Researcher: The target is RutF, an NADH-FMN oxidoreductase of the flavin reductase family from Pseudomonadota: MAEPDVKTFWRLMGARPVSVPVVAARGSDGPAGLLALSATHVAAAPPSMLVCVGQSTSALQTIKSSGAFAISYLPEGAEETAEIFGGRRGLSGADRFAEGEWITMTTGAPVFAKAVLALDCRVSAIFIHEGTELIIGRIEDHATSERTPLATLGGRYRGITL

The starting design is a 76-residue minibinder: MIRFSDIESAAEGAEDRRRPGGLPADLLAAMDPELRDALISYLRIVRVNERGDGLRFTPEQFARRRARVEALLAAR

Co-folded model of the target and the binder:
């Protein structure tokens, strides 16, 4: 069996282009979030999203205790935000949320104001797989912009235009 | 009693962009947290939409948030 190690796994995941979403929540101890490259839709009816959060991830308890999260798909030009939520800038908790750049919609979850797409979700189900929490959220509010989407491919950021 | 028109006037007159929703700190301190949070949320989407460089919100989305603020003000 040729199972990849962790380094190889992430290299393989970088072989195809993926959007760059930030998942964020707000609880009694303030906001928290993560870069959630695997976030994806589950169903159109009801409109549902999946986010996968490791059990050691600091944002997990904020998502679970608040019962809500927002998914903000980052635009070209927001690479610094991606680095912050990807853990490459040494910032944590509220320090990750630059003043003036975050808003709320219906659930109170933080939304990146310059996102290409924002999905404001209420948690509807949680499953556990091998130390990862699979969190299903029902979309309660949404907004889009005309900004150019950001993607990552081969460890590099690129704006995507058609 | 704080009226929504008074809040809008205070926000339009305030130039301190570092304050939540652009509102004076003493006005924010006079509000209960639920009202304050609803109002800041509304004013932030107004400012995002006015800038035109980010998320766009429909008239219905503005109206819903405005109505929530008005309901919270009426309950006080």
């Amino acid at each position: 069996m040729a199972e990849p190690d962790v380094k190889t796994f992430w290299r393989l995941m970088g072989a195809r282009p993926v959007s760059v979403p930030v998942v964020a929540a707000r609880g009694s101890d303030g906001p928290a979030g993560l870069l959630a490259l695997s976030a994806t839709h589950v169903a159109a009816a009801p409109p549902s999203m999946l986010v996968c959060v490791g059990q050691s991830t600091s944002a997990l308890q904020t998502i679970k205790s608040s019962g809500a999260f927002a998914i903000s798909y980052l635009p070209e030009g927001a690479e610094e935000t991606a680095e912050i939520f990807g853990g490459r800038r040494g910032l944590s908790g509220a320090d990750r949320f630059a003043e003036g750049e975050w808003i709320t919609m219906t659930t109170g979850a933080p939304v990146f104001a310059k996102a290409v797409l924002a999905l404001d979700c209420r948690v509807s189900a949680i499953f556990i797989h091998e130390g990862t929490e699979l969190i299903i959220g029902r979309i309660e509010d949404h907004a889009t912009s005309e900004r150019t989407p950001l993607a990552t491919l081969g460890g590099r950021y690129r704006g995507i235009t058609l | 009693m704080i009226r929504f028109s008074d809040i809008e006037s205070a926000a339009e007159g305030a130039e301190d962009r570092r304050r939540p929703g652009g509102l004076p700190a003493d006005l924010l301190a006079a509000m209960d947290p639920e009202l304050r949070d609803a109002l800041i949320s509304y004013l932030r989407i107004v400012r995002v939409n006015e800038r035109g460089d980010g998320l766009r919100f429909t008239p219905e989305q503005f109206a819903r948030r405005r109505a929530r603020v008005e309901a919270l003000l009426a309950a006080r």

How does it sit?

Modeller: All structures and outcomes here are computed, so read each binding effect as a prediction, not a measurement. The binder's loop between helices 3 and 4 makes backbone hydrogen bonds to target Ala113 and Thr144, setting its Leu55 and Phe57 against a largely nonpolar patch. The flanking helices add polar contacts, including to target Thr104 and Asp141.

Researcher: Loop residue Arg17 has no steady target contact. Does p.Arg17Pro help or hurt?

Modeller: It is predicted to help, and becomes the incumbent. Pro17 rests against target Glu99, though binder Val48 leaves target Ala113. Proline may usefully stiffen the loop.

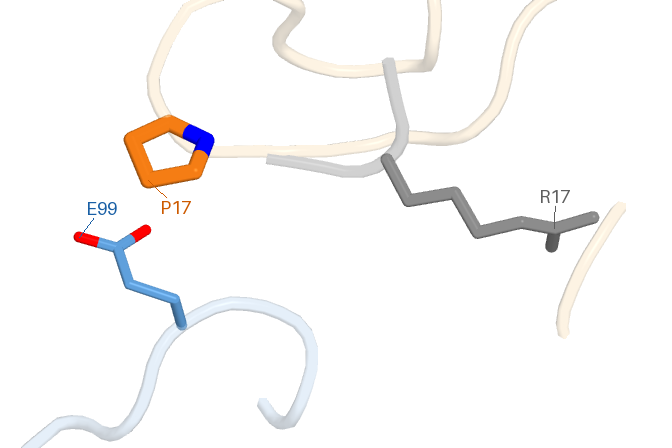
p.Arg17Pro beside target Glu99, with the old binder overlaid on the new pose: old side chain gray, new orange, target blue. Here and below, any dashes link polar atoms that lie close in one sampled model; a bond that most other predictions lack is treated as absent in the text.

Researcher: Pro17 meets target Glu99, Arg56 bonds to target Thr144 through its backbone, and Phe57 covers target Ile103, Met105 and Ala143. Is p.Pro17Phe + p.Arg56Pro + p.Phe57Met an upgrade or a downgrade?

Modeller: A large predicted downgrade, with no reliable placement. Proline may distort the contact loop while methionine gives up aromatic packing, but their effects cannot be separated.

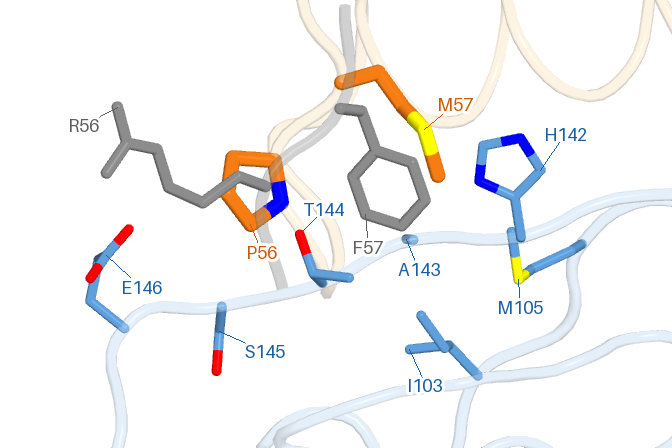
p.Arg56Pro + p.Phe57Met near target Ile103, Met105, Ala143 and Thr144.

Researcher: Binder Ser9 in helix 1 and loop residues Gly13 and Asp16 lack steady target contacts. How does p.Ser9Val + p.Gly13Glu + p.Asp16Asn rank?

Modeller: Below the incumbent in predicted binding. The replacements find no partners either, and Pro17 loses target Glu99, perhaps because its loop changes shape.

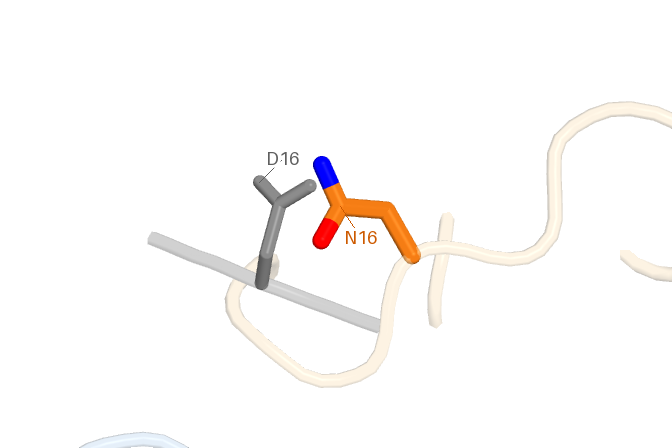
p.Asp16Asn, with the old binder overlaid on the new pose and no target residue close enough to draw.

Researcher: Leu55 nestles among target Ala113, Ala115, Ala118, Ala143 and Thr144. With p.Leu55Val, is there a gain, a loss or no real change?

Modeller: A predicted loss. Valine keeps the backbone bond to target Ala113 but misses Ala118, suggesting it is too short. Binder Ser41 and Gln61 also lose hydrogen bonds, to the target's Thr104 backbone and Asp141 respectively.

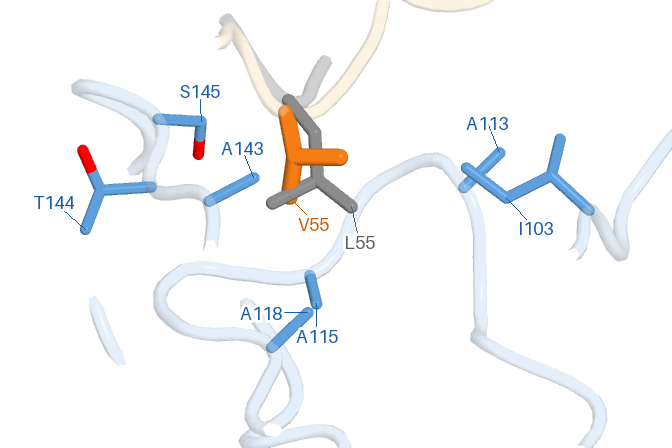
p.Leu55Val among target Ala113, Ala115, Ala118 and Ala143.

Researcher: Ser41 in helix 3 hydrogen-bonds to target Thr104, while Leu55 and Phe57 cover the nonpolar patch. Does p.Ser41Thr + p.Leu55Val + p.Phe57Val lose affinity?

Modeller: Yes, predicted affinity falls sharply, and no dependable pose emerges. Val55 was already unfavorable alone; shrinking position 57 too probably removes more packing.

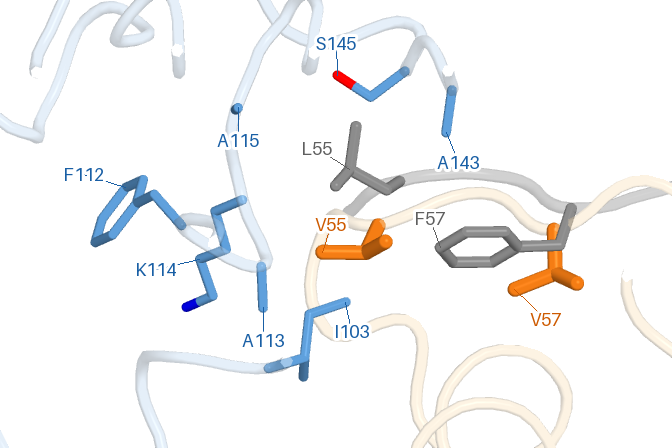
p.Leu55Val + p.Phe57Val overlaid on the earlier pose, near target Ile103, Ala113 and Ala143.

Researcher: Loop residue Asp53 forms a salt bridge with target Lys114 and a backbone hydrogen bond to target Arg147. Changing it alongside that nonpolar pair, does p.Asp53Glu + p.Leu55Ser + p.Phe57Leu help or hurt?

Modeller: It hurts modelled binding badly, leaving the placement uncertain. Glutamate keeps the charge, but small, polar serine seems poorly suited to the alanine patch. Any of the substitutions could contribute.

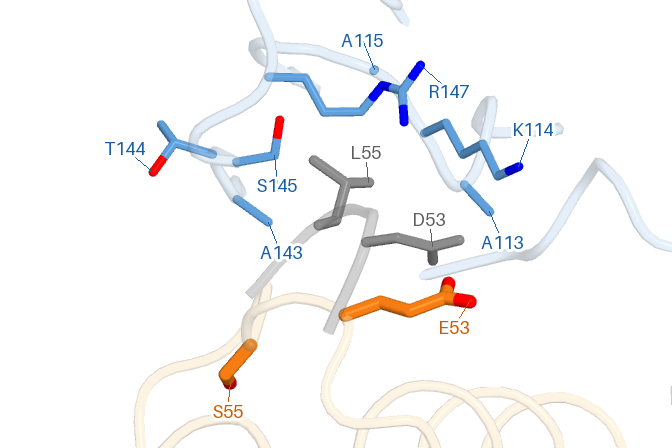
p.Asp53Glu + p.Leu55Ser overlaid on the earlier pose, near target Ala113, Lys114 and Arg147.

Researcher: Gln61 in helix 4 hydrogen-bonds to target Asp141 and the His142 backbone. Is p.Asp53Phe + p.Leu55Phe + p.Gln61Val an upgrade or a downgrade?

Modeller: A steep computed downgrade, without a convincing pose. The side chains at 53 and 61 can no longer make polar bonds, and Phe55 may crowd the target's alanines.

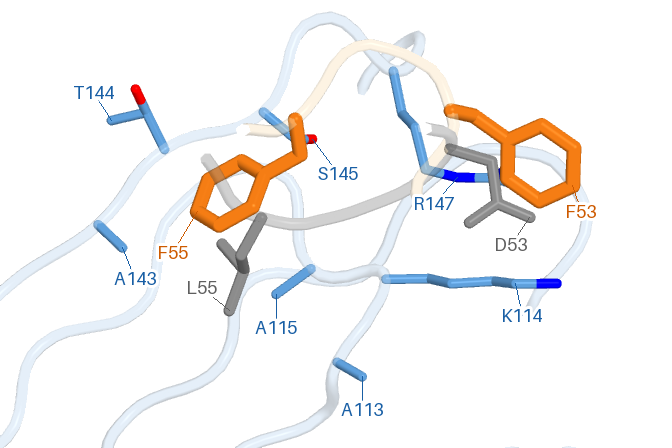
p.Asp53Phe + p.Leu55Phe overlaid on the earlier pose, near target Lys114, Ala115 and Arg147.

Researcher: Where does p.Asp53Tyr alone rank, replacing the partner of target Lys114?

Modeller: Far below the incumbent in the predictions, with no trustworthy placement. This isolates position 53: the lost charge, the added bulk or an altered loop turn could be responsible.

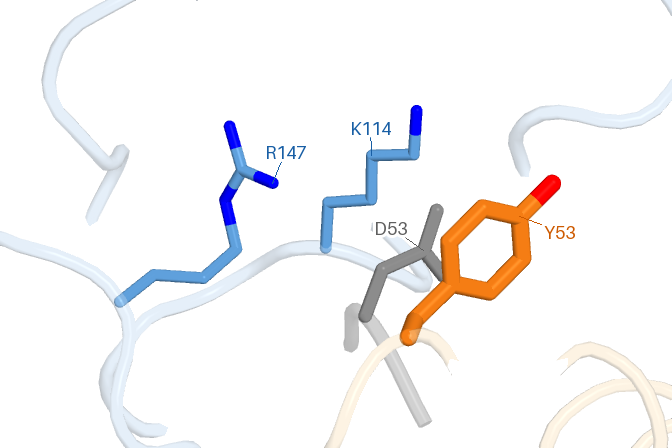
p.Asp53Tyr overlaid on the earlier pose, beside target Lys114 and Arg147.

Researcher: Phe62 in helix 4 has no lasting target contact. Say we introduce p.Phe62Leu: gain, loss or no real change?

Modeller: A predicted gain, carried forward with Pro17. Leu62 has no steady partner either. Binder Val48 regains target Ala113, while binder Gln61 and Arg65 lose target Asp141 and Met105 respectively. These contacts do not clearly explain the improvement.

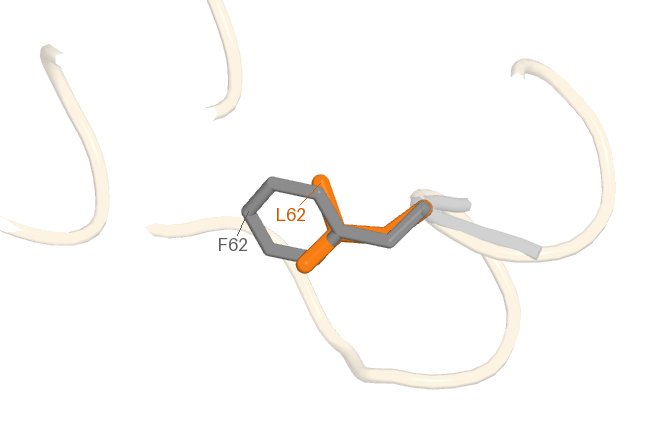
p.Phe62Leu, with no target residue near enough to show.

Researcher: Ser41 still bonds to target Thr104, Leu55 covers the alanines, and Gln61 holds the target's His142 backbone. Does p.Ser41Val + p.Leu55Lys + p.Gln61Phe lose affinity?

Modeller: Yes, the expected loss is large, and the pose is unresolved. Removing hydrogen-bonding side chains while putting a charge into a nonpolar patch is probably costly.

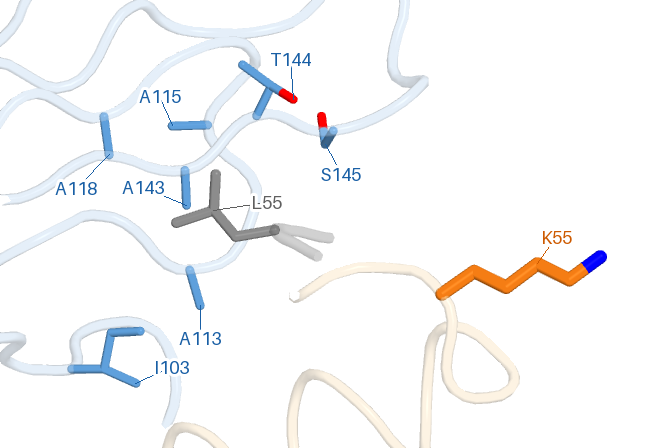
p.Leu55Lys overlaid on the earlier pose, among target Ala113, Ala115, Ala118 and Ala143.

Researcher: Ile45 in helix 3 grazes target Ile103, Thr104 and Met105, near the loop's nonpolar pair. Does p.Ile45Phe + p.Leu55Ile + p.Phe57Leu help or hurt?

Modeller: It is predicted to hurt greatly, with no settled arrangement. Every replacement is hydrophobic, which suggests that shape matters too.

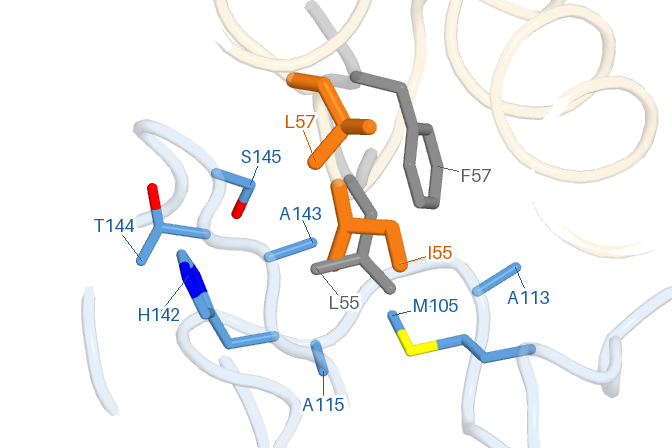
p.Leu55Ile + p.Phe57Leu near target Met105, Ala113 and Ala143.

Researcher: Arg51 in helix 3 lies near the similarly charged target Lys114. Leu43 in that helix and Val69 in helix 4 lack steady target contacts. Is p.Leu43Phe + p.Arg51Ala + p.Val69Ile an upgrade or a downgrade?

Modeller: A predicted upgrade, and all three join the incumbent. None of the new residues steadily touches the target. Ala51 may relieve repulsion, and the others may improve the binder's own packing, but none can be credited alone.

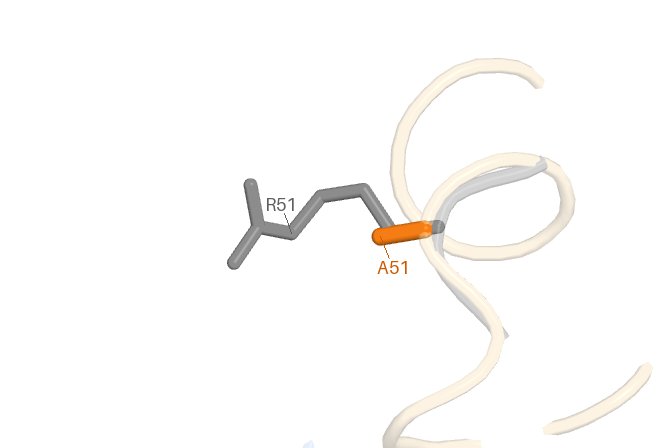
p.Arg51Ala, with no target residue close enough to draw.

Researcher: Phe57 lies against target Ile103, Met105 and Ala143. How does p.Phe57Trp rank?

Modeller: About level with the incumbent in predicted binding, so Phe57 stays. Tryptophan keeps those partners, suggesting room for a larger aromatic ring. Binder Ile45 gains packing against target Met105, while binder Gln61 loses its bond to target His142.

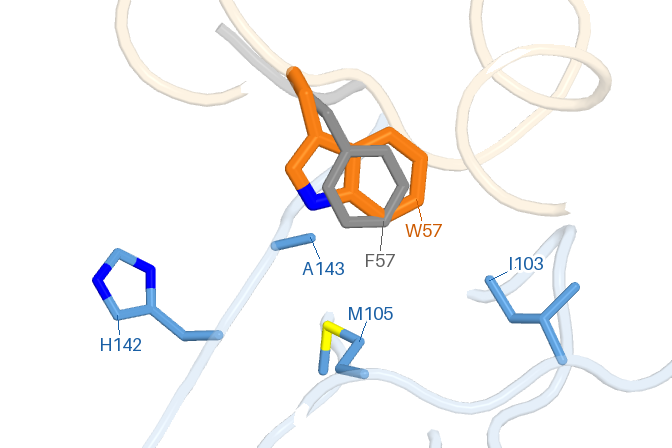
p.Phe57Trp beside target Ile103, Met105, His142 and Ala143.

Researcher: In helix 3, Arg44 leans on target Ile103 and Ile45 brushes target Ile103 and Thr104. Arg65 in helix 4 forms a salt bridge with target Asp141. Gain, loss or no real change from p.Arg44Met + p.Ile45Val + p.Arg65His?

Modeller: A large computed loss. Met44 and Val45 keep similar contacts, but His65 trades the salt bridge for packing against target Met105. The missing charge pair is a plausible cause, though not isolated, and the loss comes despite binder Gln61 regaining target Asp141.

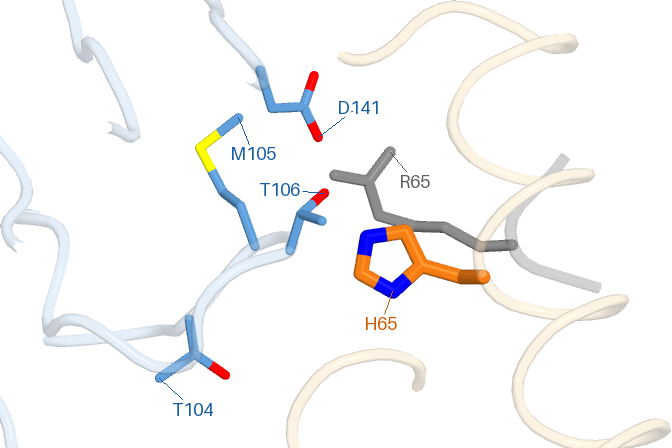
p.Arg65His near target Thr104, Met105, Thr106 and Asp141.

Researcher: Gly52 begins the contact loop without steadily touching the target. Does p.Gly52Asn lose affinity?

Modeller: Yes, modelled affinity drops greatly, and the binder cannot be placed reliably. Contacts do not explain this; glycine may permit a tight turn that positions Asp53 and Leu55.

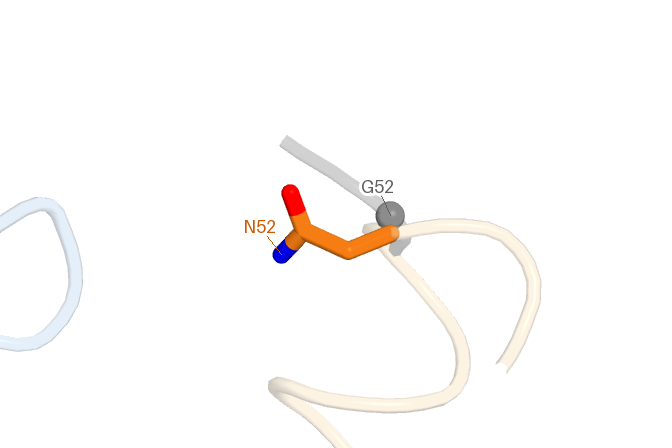
p.Gly52Asn overlaid on the earlier pose, with no target residue near enough to show.

Researcher: Val48 in helix 3 rests on target Ala113. Does p.Val48Arg help or hurt?

Modeller: It hurts predicted binding severely. Arginine keeps target Ala113, forms a salt bridge with target Glu101 and bonds to the target's Gly100 backbone, while helix 3 gains contacts with target Trp102 and Ile103. However, its charge sits near target Lys114. Repulsion and the cost of confining a long, charged side chain may outweigh those additions.

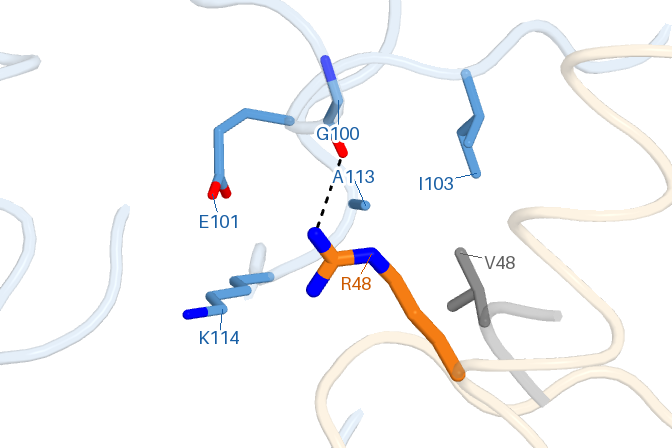
p.Val48Arg near target Gly100, Glu101, Ala113 and Lys114.

Researcher: Which design is best overall?

Modeller: The one carrying p.Arg17Pro + p.Leu43Phe + p.Arg51Ala + p.Phe62Leu + p.Val69Ile, predicted to bind far better than the start, with a confidently modelled interface: MIRFSDIESAAEGAEDPRRPGGLPADLLAAMDPELRDALISYFRIVRVNEAGDGLRFTPEQLARRRARIEALLAAR

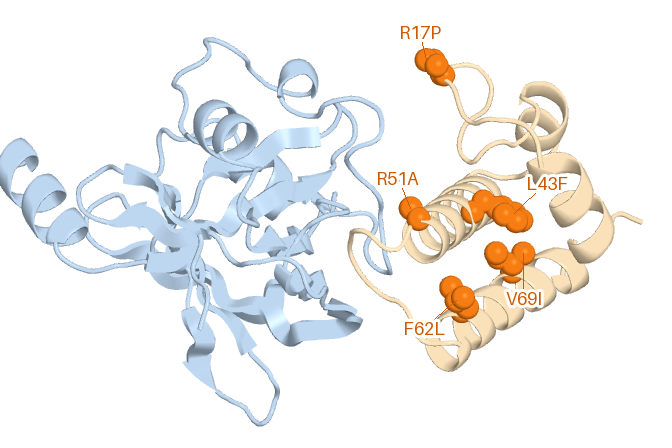
The final complex, target pale blue and binder pale orange, with side chains that differ from the start as orange spheres.

Researcher: What does this target want from a binder?

Modeller: The predictions favor a loop whose backbone pairs with target Ala113 and Thr144. It carries glycine at 52, aspartate at 53 facing target Lys114, leucine at 55 among the alanines, and phenylalanine or tryptophan at 57 over target Ile103 and Met105. In the final model, Arg56 also pairs with target Glu146.

On the helices, they favor keeping compact, nonpolar Val48. Less certainly, since these changed only in combinations, they favor Ser41 and Gln61 for hydrogen bonds, Arg44 against target Ile103, and positive Arg65 opposite target Asp141.

The predicted gains come from substitutions outside these anchors. The models argue against shortening Leu55, replacing Gly52, putting an aromatic ring at 53 or, probably, placing positive charge beside target Lys114.